Substitutions in a minibinder against a flavodoxin-like protein

The target was a flavodoxin-like domain-containing protein from Lactobacillaceae, and the binder was a 93-residue miniprotein. All structures and binding changes described here were computational predictions, not observations.

Target sequence: MAKVLIATYSRSGRTQGVAEELAQLIDADMYKIEVAPDTFDRDMYKTDEIATEQIKNNQYPKLVSEIPNVDQYDLILVGSPVWRGAPATPVHTFLEQIQNFPGKVASFYTDAGMADGYEDTFKEWAGKLNVLPAHEGSNDLAAWIKRLN

Starting binder: MEELKAVVRAVLKEIMRKQGEGIMLIKIKLSSGEELDLLVAVEDNEDSPLDDLIVLMRARNKNDDIVFEGEFIIDESFDVDEDVDEAFDEFNR

Modelled complex:
């Protein structure tokens, strides 16, 4: 039986909700990707500016949540909202810190109607990780999990 | 203005269908040739026990002037036509 980690960044809870549905379908450990409280702003317009500068300067935010030892997992599911066609910037830091993970990684995401570029950007940020096809939204999660095997 | 309203209505309808959180920058070219950037931010309404969404929108022209700004709460009473008309009327008030 594959051992699974579900690692999720969620700003307001929609992506975390999908992660919780996945955890009802598959026996998995849960990890919240978290950044310091002053990393982003409660004003979404300012948060957009901050994230855009992080990407432009290649200076992604540090995580404050300790990443579990990934050697115990075979599959890591990585959840994120879509920010300007990319994962949220804390996901980049998470992926950088697990580059030696020999298993498989697959992303799930929530979006507000425009997700073009997300999968390509996730693969780029994943570097040498073994990336499987991603999943959009909360529908058909069981079918997606079956396809990952 | 009517073209921008149409885009805003279409964006809100897609948000209602997708139900996700996120940030979008939508580039709009009007029939006049004017170009606008519509920044859209969507998050869960954490103050509601229902699955309501809060949507923030801000349209800017190329001189960085805000030509529309609005907030929408997508709940059971949300009507895309009425709420978009009200948001534009309020902004232009």
């Amino acid at each position: 039986m594959a051992k699974v980690l579900i690692a999720t960044y969620s700003r307001s809870g929609r992506t975390q909700g999908v992660a919780e549905e996945l955890a009802q379908l598959i026996d998995a450990d849960m990890y919240k990707i978290e950044v310091a409280p002053d990393t982003f702003d409660r004003d979404m317009y300012k948060t957009d500016e901050i994230a855009t500068e992080q990407i432009k300067n290649n200076q992604y935010p540090k995580l404050v949540s300790e990443i579990p030892n990934v050697d115990q997992y075979d599959l890591i599911l990585v959840g994120s909202p879509v920010w300007r066609g990319a994962p949220a910037t804390p996901v980049h830091t998470f992926l950088e810190q697990i580059q030696n993970f020999p298993g498989k990684v697959a992303s799930f995401y929530t979006d507000a109607g425009m997700a073009d570029g997300y999968e390509d950007t996730f693969k780029e940020w994943a570097g040498k990780l073994n990336v499987l096809p991603a999943h959009e939204g909360s529908n058909d999660l069981a079918a997606w999990i079956k396809r990952l095997n | 203005m009517e073209e921008l309203k149409a885009v805003v209505r279409a964006v809100l309808k897609e948000i209602m269908r997708k139900q996700g959180e996120g940030i979008m920058l939508i580039k709009i070219k009007l029939s006049s040739g004017e170009e606008l950037d519509l920044l859209v931010a969507v998050e869960d309404n954490e103050d509601s026990p229902l699955d309501d969404l809060i949507v923030l929108m801000r349209a800017r022209n190329k001189n960085d002037d805000i030509v529309f700004e609005g907030e929408f709460i997508i709940d059971e009473s949300f009507d895309v036509d009425e709420d978009v008309d009200e948001a534009f009327d309020e902004f232009n008030r």

The target's site comprised a polar stretch from Ser10 to Thr15, a helical patch including Met44 and Tyr45, residues Pro81 to Arg84, and a loop running from Asp111 to Met114.

The first round changed Glu14 to Thr in the binder's first helix, and predicted affinity was maintained. Glu14 had rested against the target's Gly113, while threonine only grazed Ala112 and Gly113. That contact seemed to matter little, and the starting design was retained.

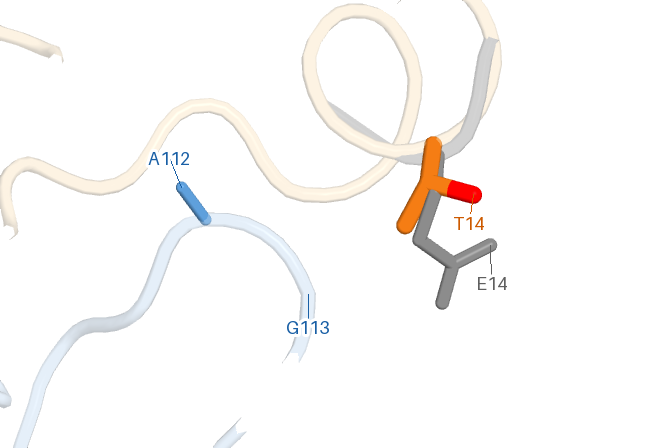
Glu14 to Thr beside target Ala112 and Gly113, with the old side chain gray, the new one orange and target residues blue. Here and below, any dashes link polar atoms that lie close in one sampled model; the discussion ignores those that don't recur across predictions.

The next variant, Glu21 to Leu in a binder loop, was expected to bind more weakly than the starting design. Glutamate had hydrogen bonded to the target's Ser10, Ser12 and Thr15 and to the backbone of Arg11, Ser12 and Thr15. Leucine, whose side chain cannot hydrogen bond, kept only contact with Arg14. Losing that network probably explained the decline.

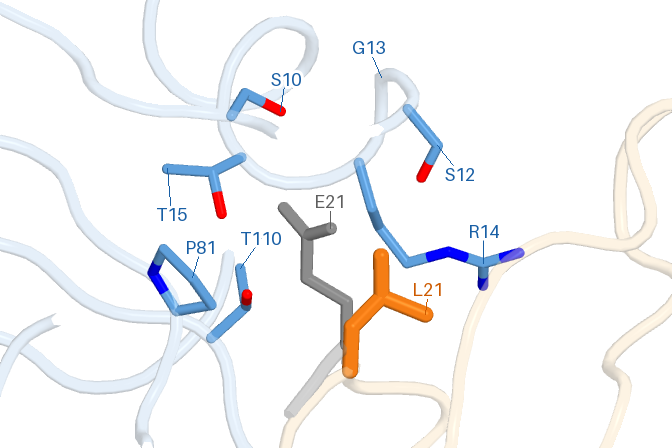
Glu21 to Leu with target Ser10, Ser12, Arg14 and Thr15.

With Glu21 to Asp and Leu56 to Met, the binder was predicted to track the starting design closely. The shorter acid lost much of the network but hydrogen bonded to the target's Ser12, Thr110 and Ala112. Met56, in the third strand, added target Met44 to its Tyr45 contact. Either might have compensated, and neither was kept.

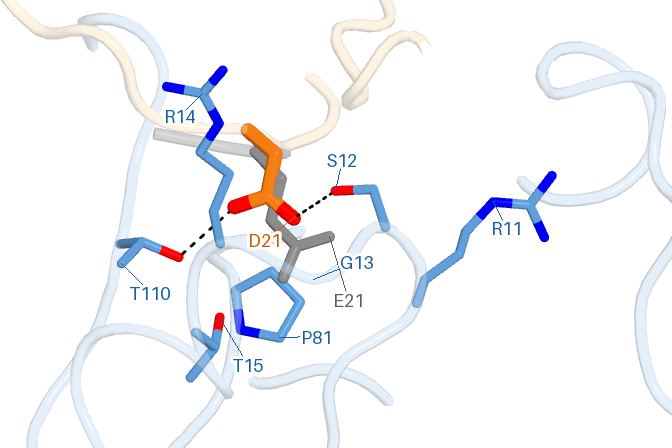
Glu21 to Asp with target Ser12, Arg14, Thr15 and Thr110.

Following the loop substitutions Asn45 to Asp and Glu46 to Gln, predicted affinity increased. Binder position 45 had no lasting target contact in either form. Glu46 had only brushed the target's Arg11 and Ser12, whereas Gln46 settled against Ser12 and hydrogen bonded to its backbone. An amide can donate a hydrogen bond where a carboxylate cannot, which may have helped, though neither substitution was tested alone. Both were carried forward in the best design so far.

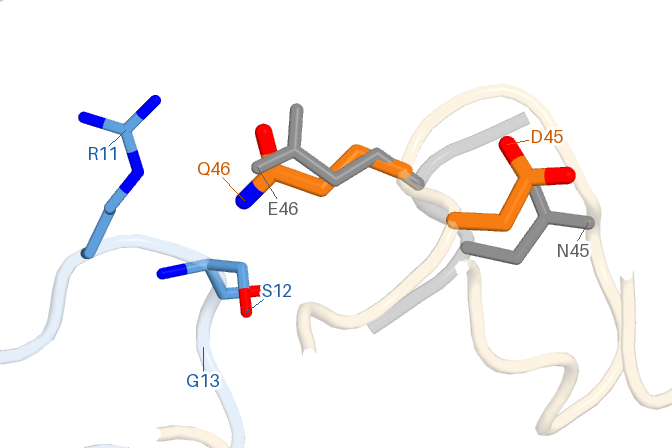
Asn45 to Asp and Glu46 to Gln with target Arg11, Ser12 and Gly13.

The Arg58 to Phe variant was expected to bind more weakly than the best design so far. Both side chains lay against the target's Tyr45, but the binder's Leu56 lost contact with that tyrosine and Met57 lost its backbone hydrogen bond to it. The ring may have unsettled this part of the third strand.

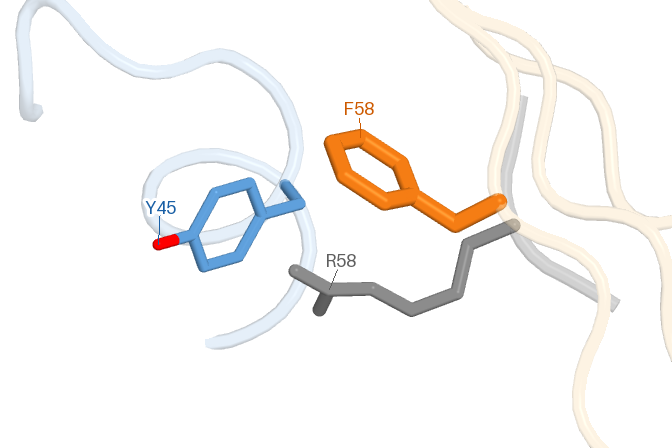
Arg58 to Phe beside target Tyr45.

With Gln19 to Met and Met57 to Leu included, the binder was predicted to underperform the best design so far. Gln19, in a loop, had hydrogen bonded to the target's Arg14 through side chain and backbone, while methionine hardly reached it. Leu57 preserved the backbone bond to target Tyr45, making position 19 the likelier cause.

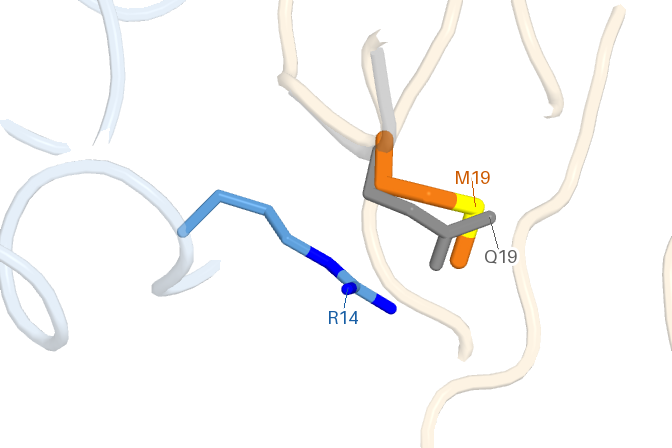
Gln19 to Met beside target Arg14.

After Glu43 to Asp in the second strand, computed affinity decreased. Aspartate kept the salt bridge to the target's Arg11 and the contact with Met44, but no longer touched Ser12. With charge unchanged, the shorter reach was a plausible cause.

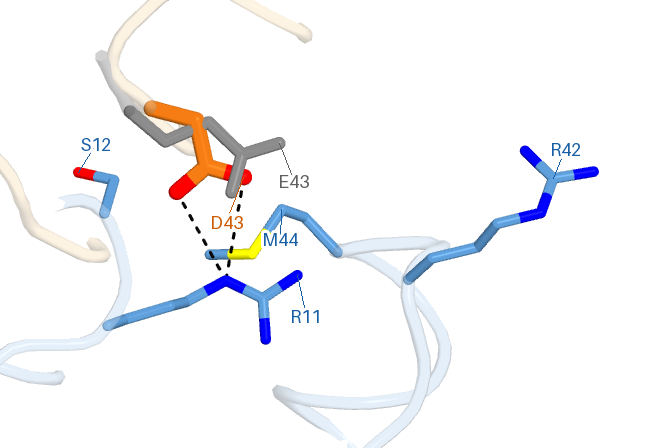
Glu43 to Asp with target Arg11, Ser12 and Met44.

The variant combining Ile15 to Leu with Asp52 to Glu was expected to bind far more weakly than the best design so far. Leu15, in the first helix, still met the target's Ala112, but loop residue 52 lost its backbone hydrogen bond to Arg14. The binder's Gly20 and Glu21 also lost bonds to the backbone of target Asp111 and Arg11, respectively. The disturbance could not be assigned to either substitution alone.

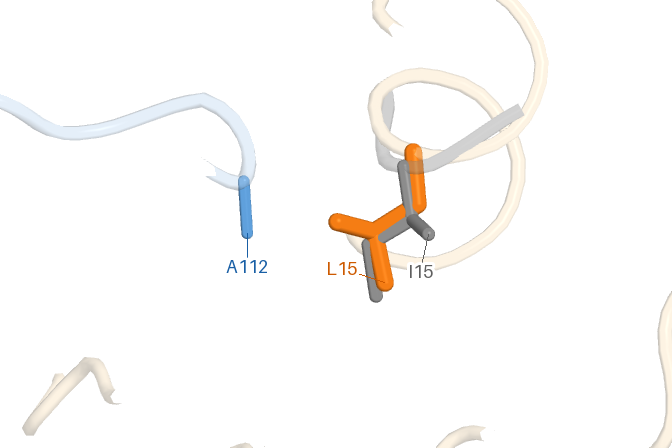
Ile15 to Leu beside target Ala112.

With the strand substitutions Ile26 to Gln and Asp44 to Trp, the binder was predicted to match the best design so far. Gln26 stayed against the target's Met114. Trp44 kept the backbone bond to Ser12 and touched Arg14, but the salt bridge vanished, as did hydrogen bonds to Arg14 from binder residues 19, 51 and 52. The contacts did not explain this tolerance, and the pair was not kept.

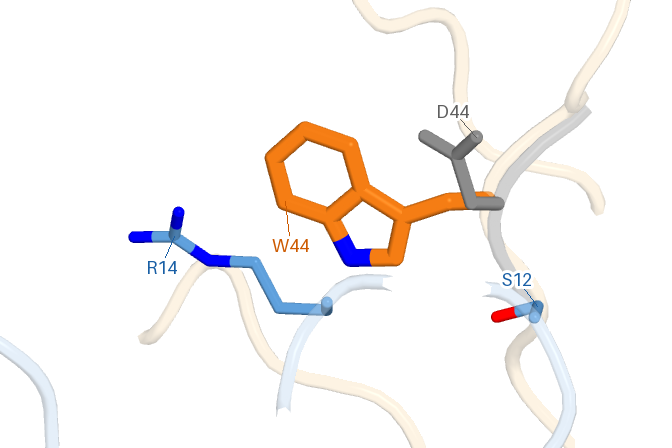
Asp44 to Trp with target Ser12 and Arg14.

When Glu43 to Asp was combined with Asp51 to Asn, predicted affinity fell sharply. Asp43 again lost the target's Ser12. Asn51, in a loop, kept its backbone bond to Arg14, but binder residues 20, 44 and 52 lost backbone hydrogen bonds to the target. The drop exceeded that of Asp43 alone, suggesting that removing a negative charge near Arg14 added to the cost here.

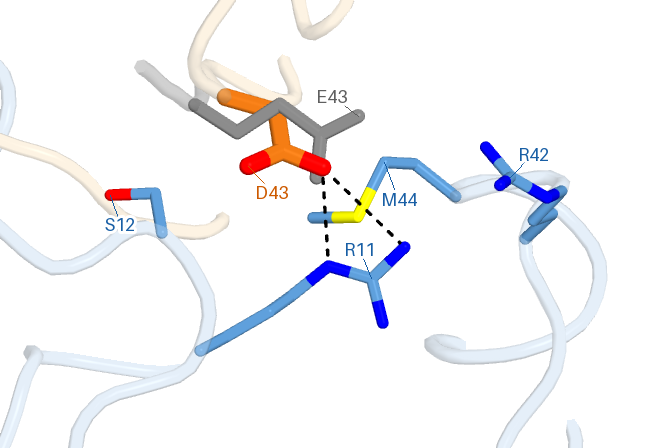
Glu43 to Asp with target Arg11, Ser12, Arg42 and Met44.

The variant carrying Gln46 to Trp and Arg58 to Met was expected to bind more weakly than the best design so far. Trp46 touched the target's Ser12 and Arg42 but gave up the hydrogen bond to the Ser12 backbone, while Met58 remained against Tyr45. Each replaced a polar side chain with a hydrophobic one, and either could have been responsible.

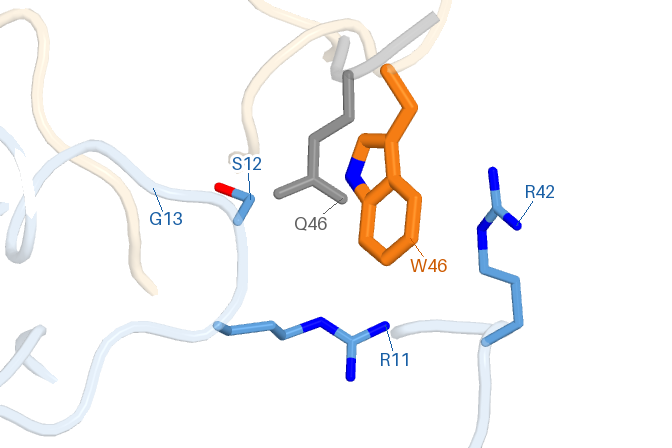
Gln46 to Trp with target Ser12 and Arg42.

With Asp75 to Ser, the binder was predicted to stay level with the best design so far. This loop position made no persistent target contact before or after, consistent with its small effect. Aspartate was retained.

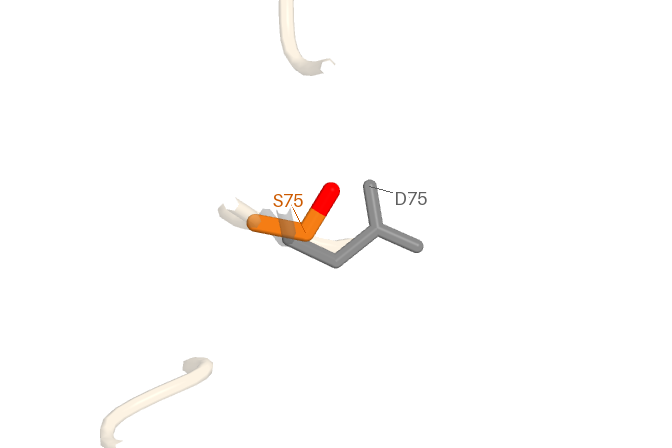
Asp75 to Ser, with no target residue close enough to be drawn.

Following Glu21 to Lys and Met24 to Ser, modelled affinity dropped steeply. Lysine lost the whole hydrogen bond network, and the binder's Gln19 stopped bonding to target Arg14. Ser24, in the first strand, kept contact with the target's Met114 but not Ala112 or Gly113. A positive charge probably suited the acid's pocket poorly, although serine may have contributed.

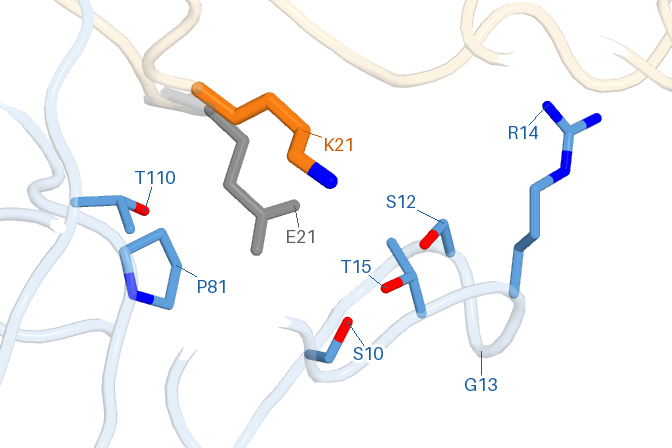
Glu21 to Lys with target Ser10, Ser12, Arg14 and Thr15.

The variant with Ile15 to Leu and Glu21 to Met was expected to bind far more weakly than the best design so far. Met21 touched the target's Arg14 and made backbone bonds to Asp111 and Ala112, but the side-chain network was gone. Leu15 still met Ala112. It had now appeared in two large predicted losses, though never alone.

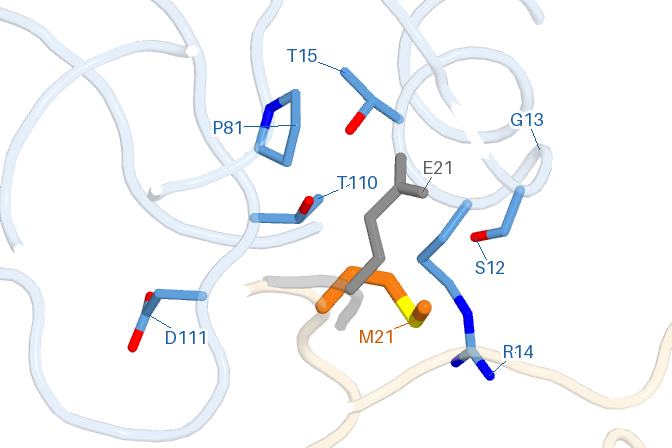
Glu21 to Met with target Ser12, Arg14, Thr15 and Asp111.

With Met24 to Val, the binder was predicted to outbind the best design so far, and the substitution was kept. Valine, like serine, touched only the target's Met114, but it is hydrophobic and its branched shape favors strands. The binder's Lys18 gained a hydrogen bond to the Gly113 backbone, contact with Glu136 and a salt bridge to Asp111, while Gly20 lost its bond to Asp111. The smaller side chain may have let Lys18 settle better. The salt bridge alone was an unlikely explanation, since poorer variants also formed it.

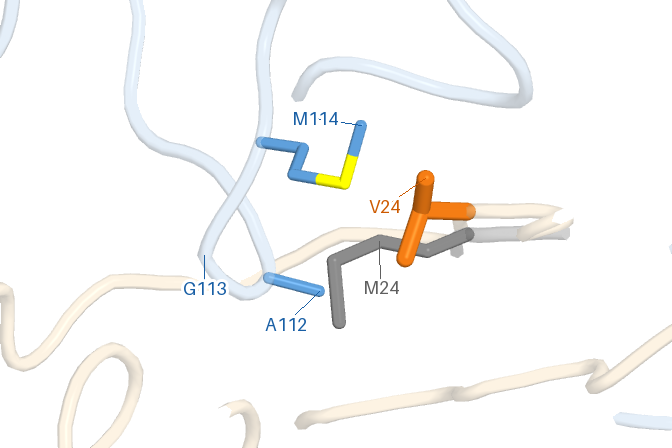
Met24 to Val with target Ala112, Gly113 and Met114.

The best design overall carried Met24 to Val, Asn45 to Asp and Glu46 to Gln. It was predicted to bind far better than the start, with a confidently modelled interface.

Final binder: MEELKAVVRAVLKEIMRKQGEGIVLIKIKLSSGEELDLLVAVEDDQDSPLDDLIVLMRARNKNDDIVFEGEFIIDESFDVDEDVDEAFDEFNR

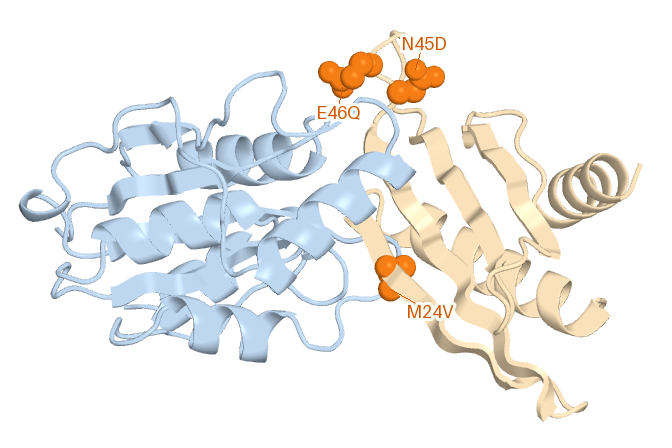
The final complex, with the target pale blue, the binder pale orange and side chains that differ from the start as orange spheres.

For this target, the predictions favored an acid at binder position 21, facing the target's Ser10 to Thr15 stretch, and the longer acid, glutamate, at 43 beside Arg11. They favored valine at 24 against Met114 and arginine at 58 against Tyr45. Evidence from paired substitutions supported Gln19 and Asp51 near target Arg14, and Asp45 with Gln46, although the final model showed Gln46 touching Ser12 without its hydrogen bond. The binder's Lys18 paired with target Asp111 and Glu136, and its Ile23 lay against Met44, Asp48 and Trp83, but neither was varied.

The predictions argued against hydrophobic or positive side chains at binder position 21, a shortened acid at 43 and phenylalanine at 58, and more tentatively against Leu15 and Glu52. Positions 14 and 75 tolerated the small polar replacements tried.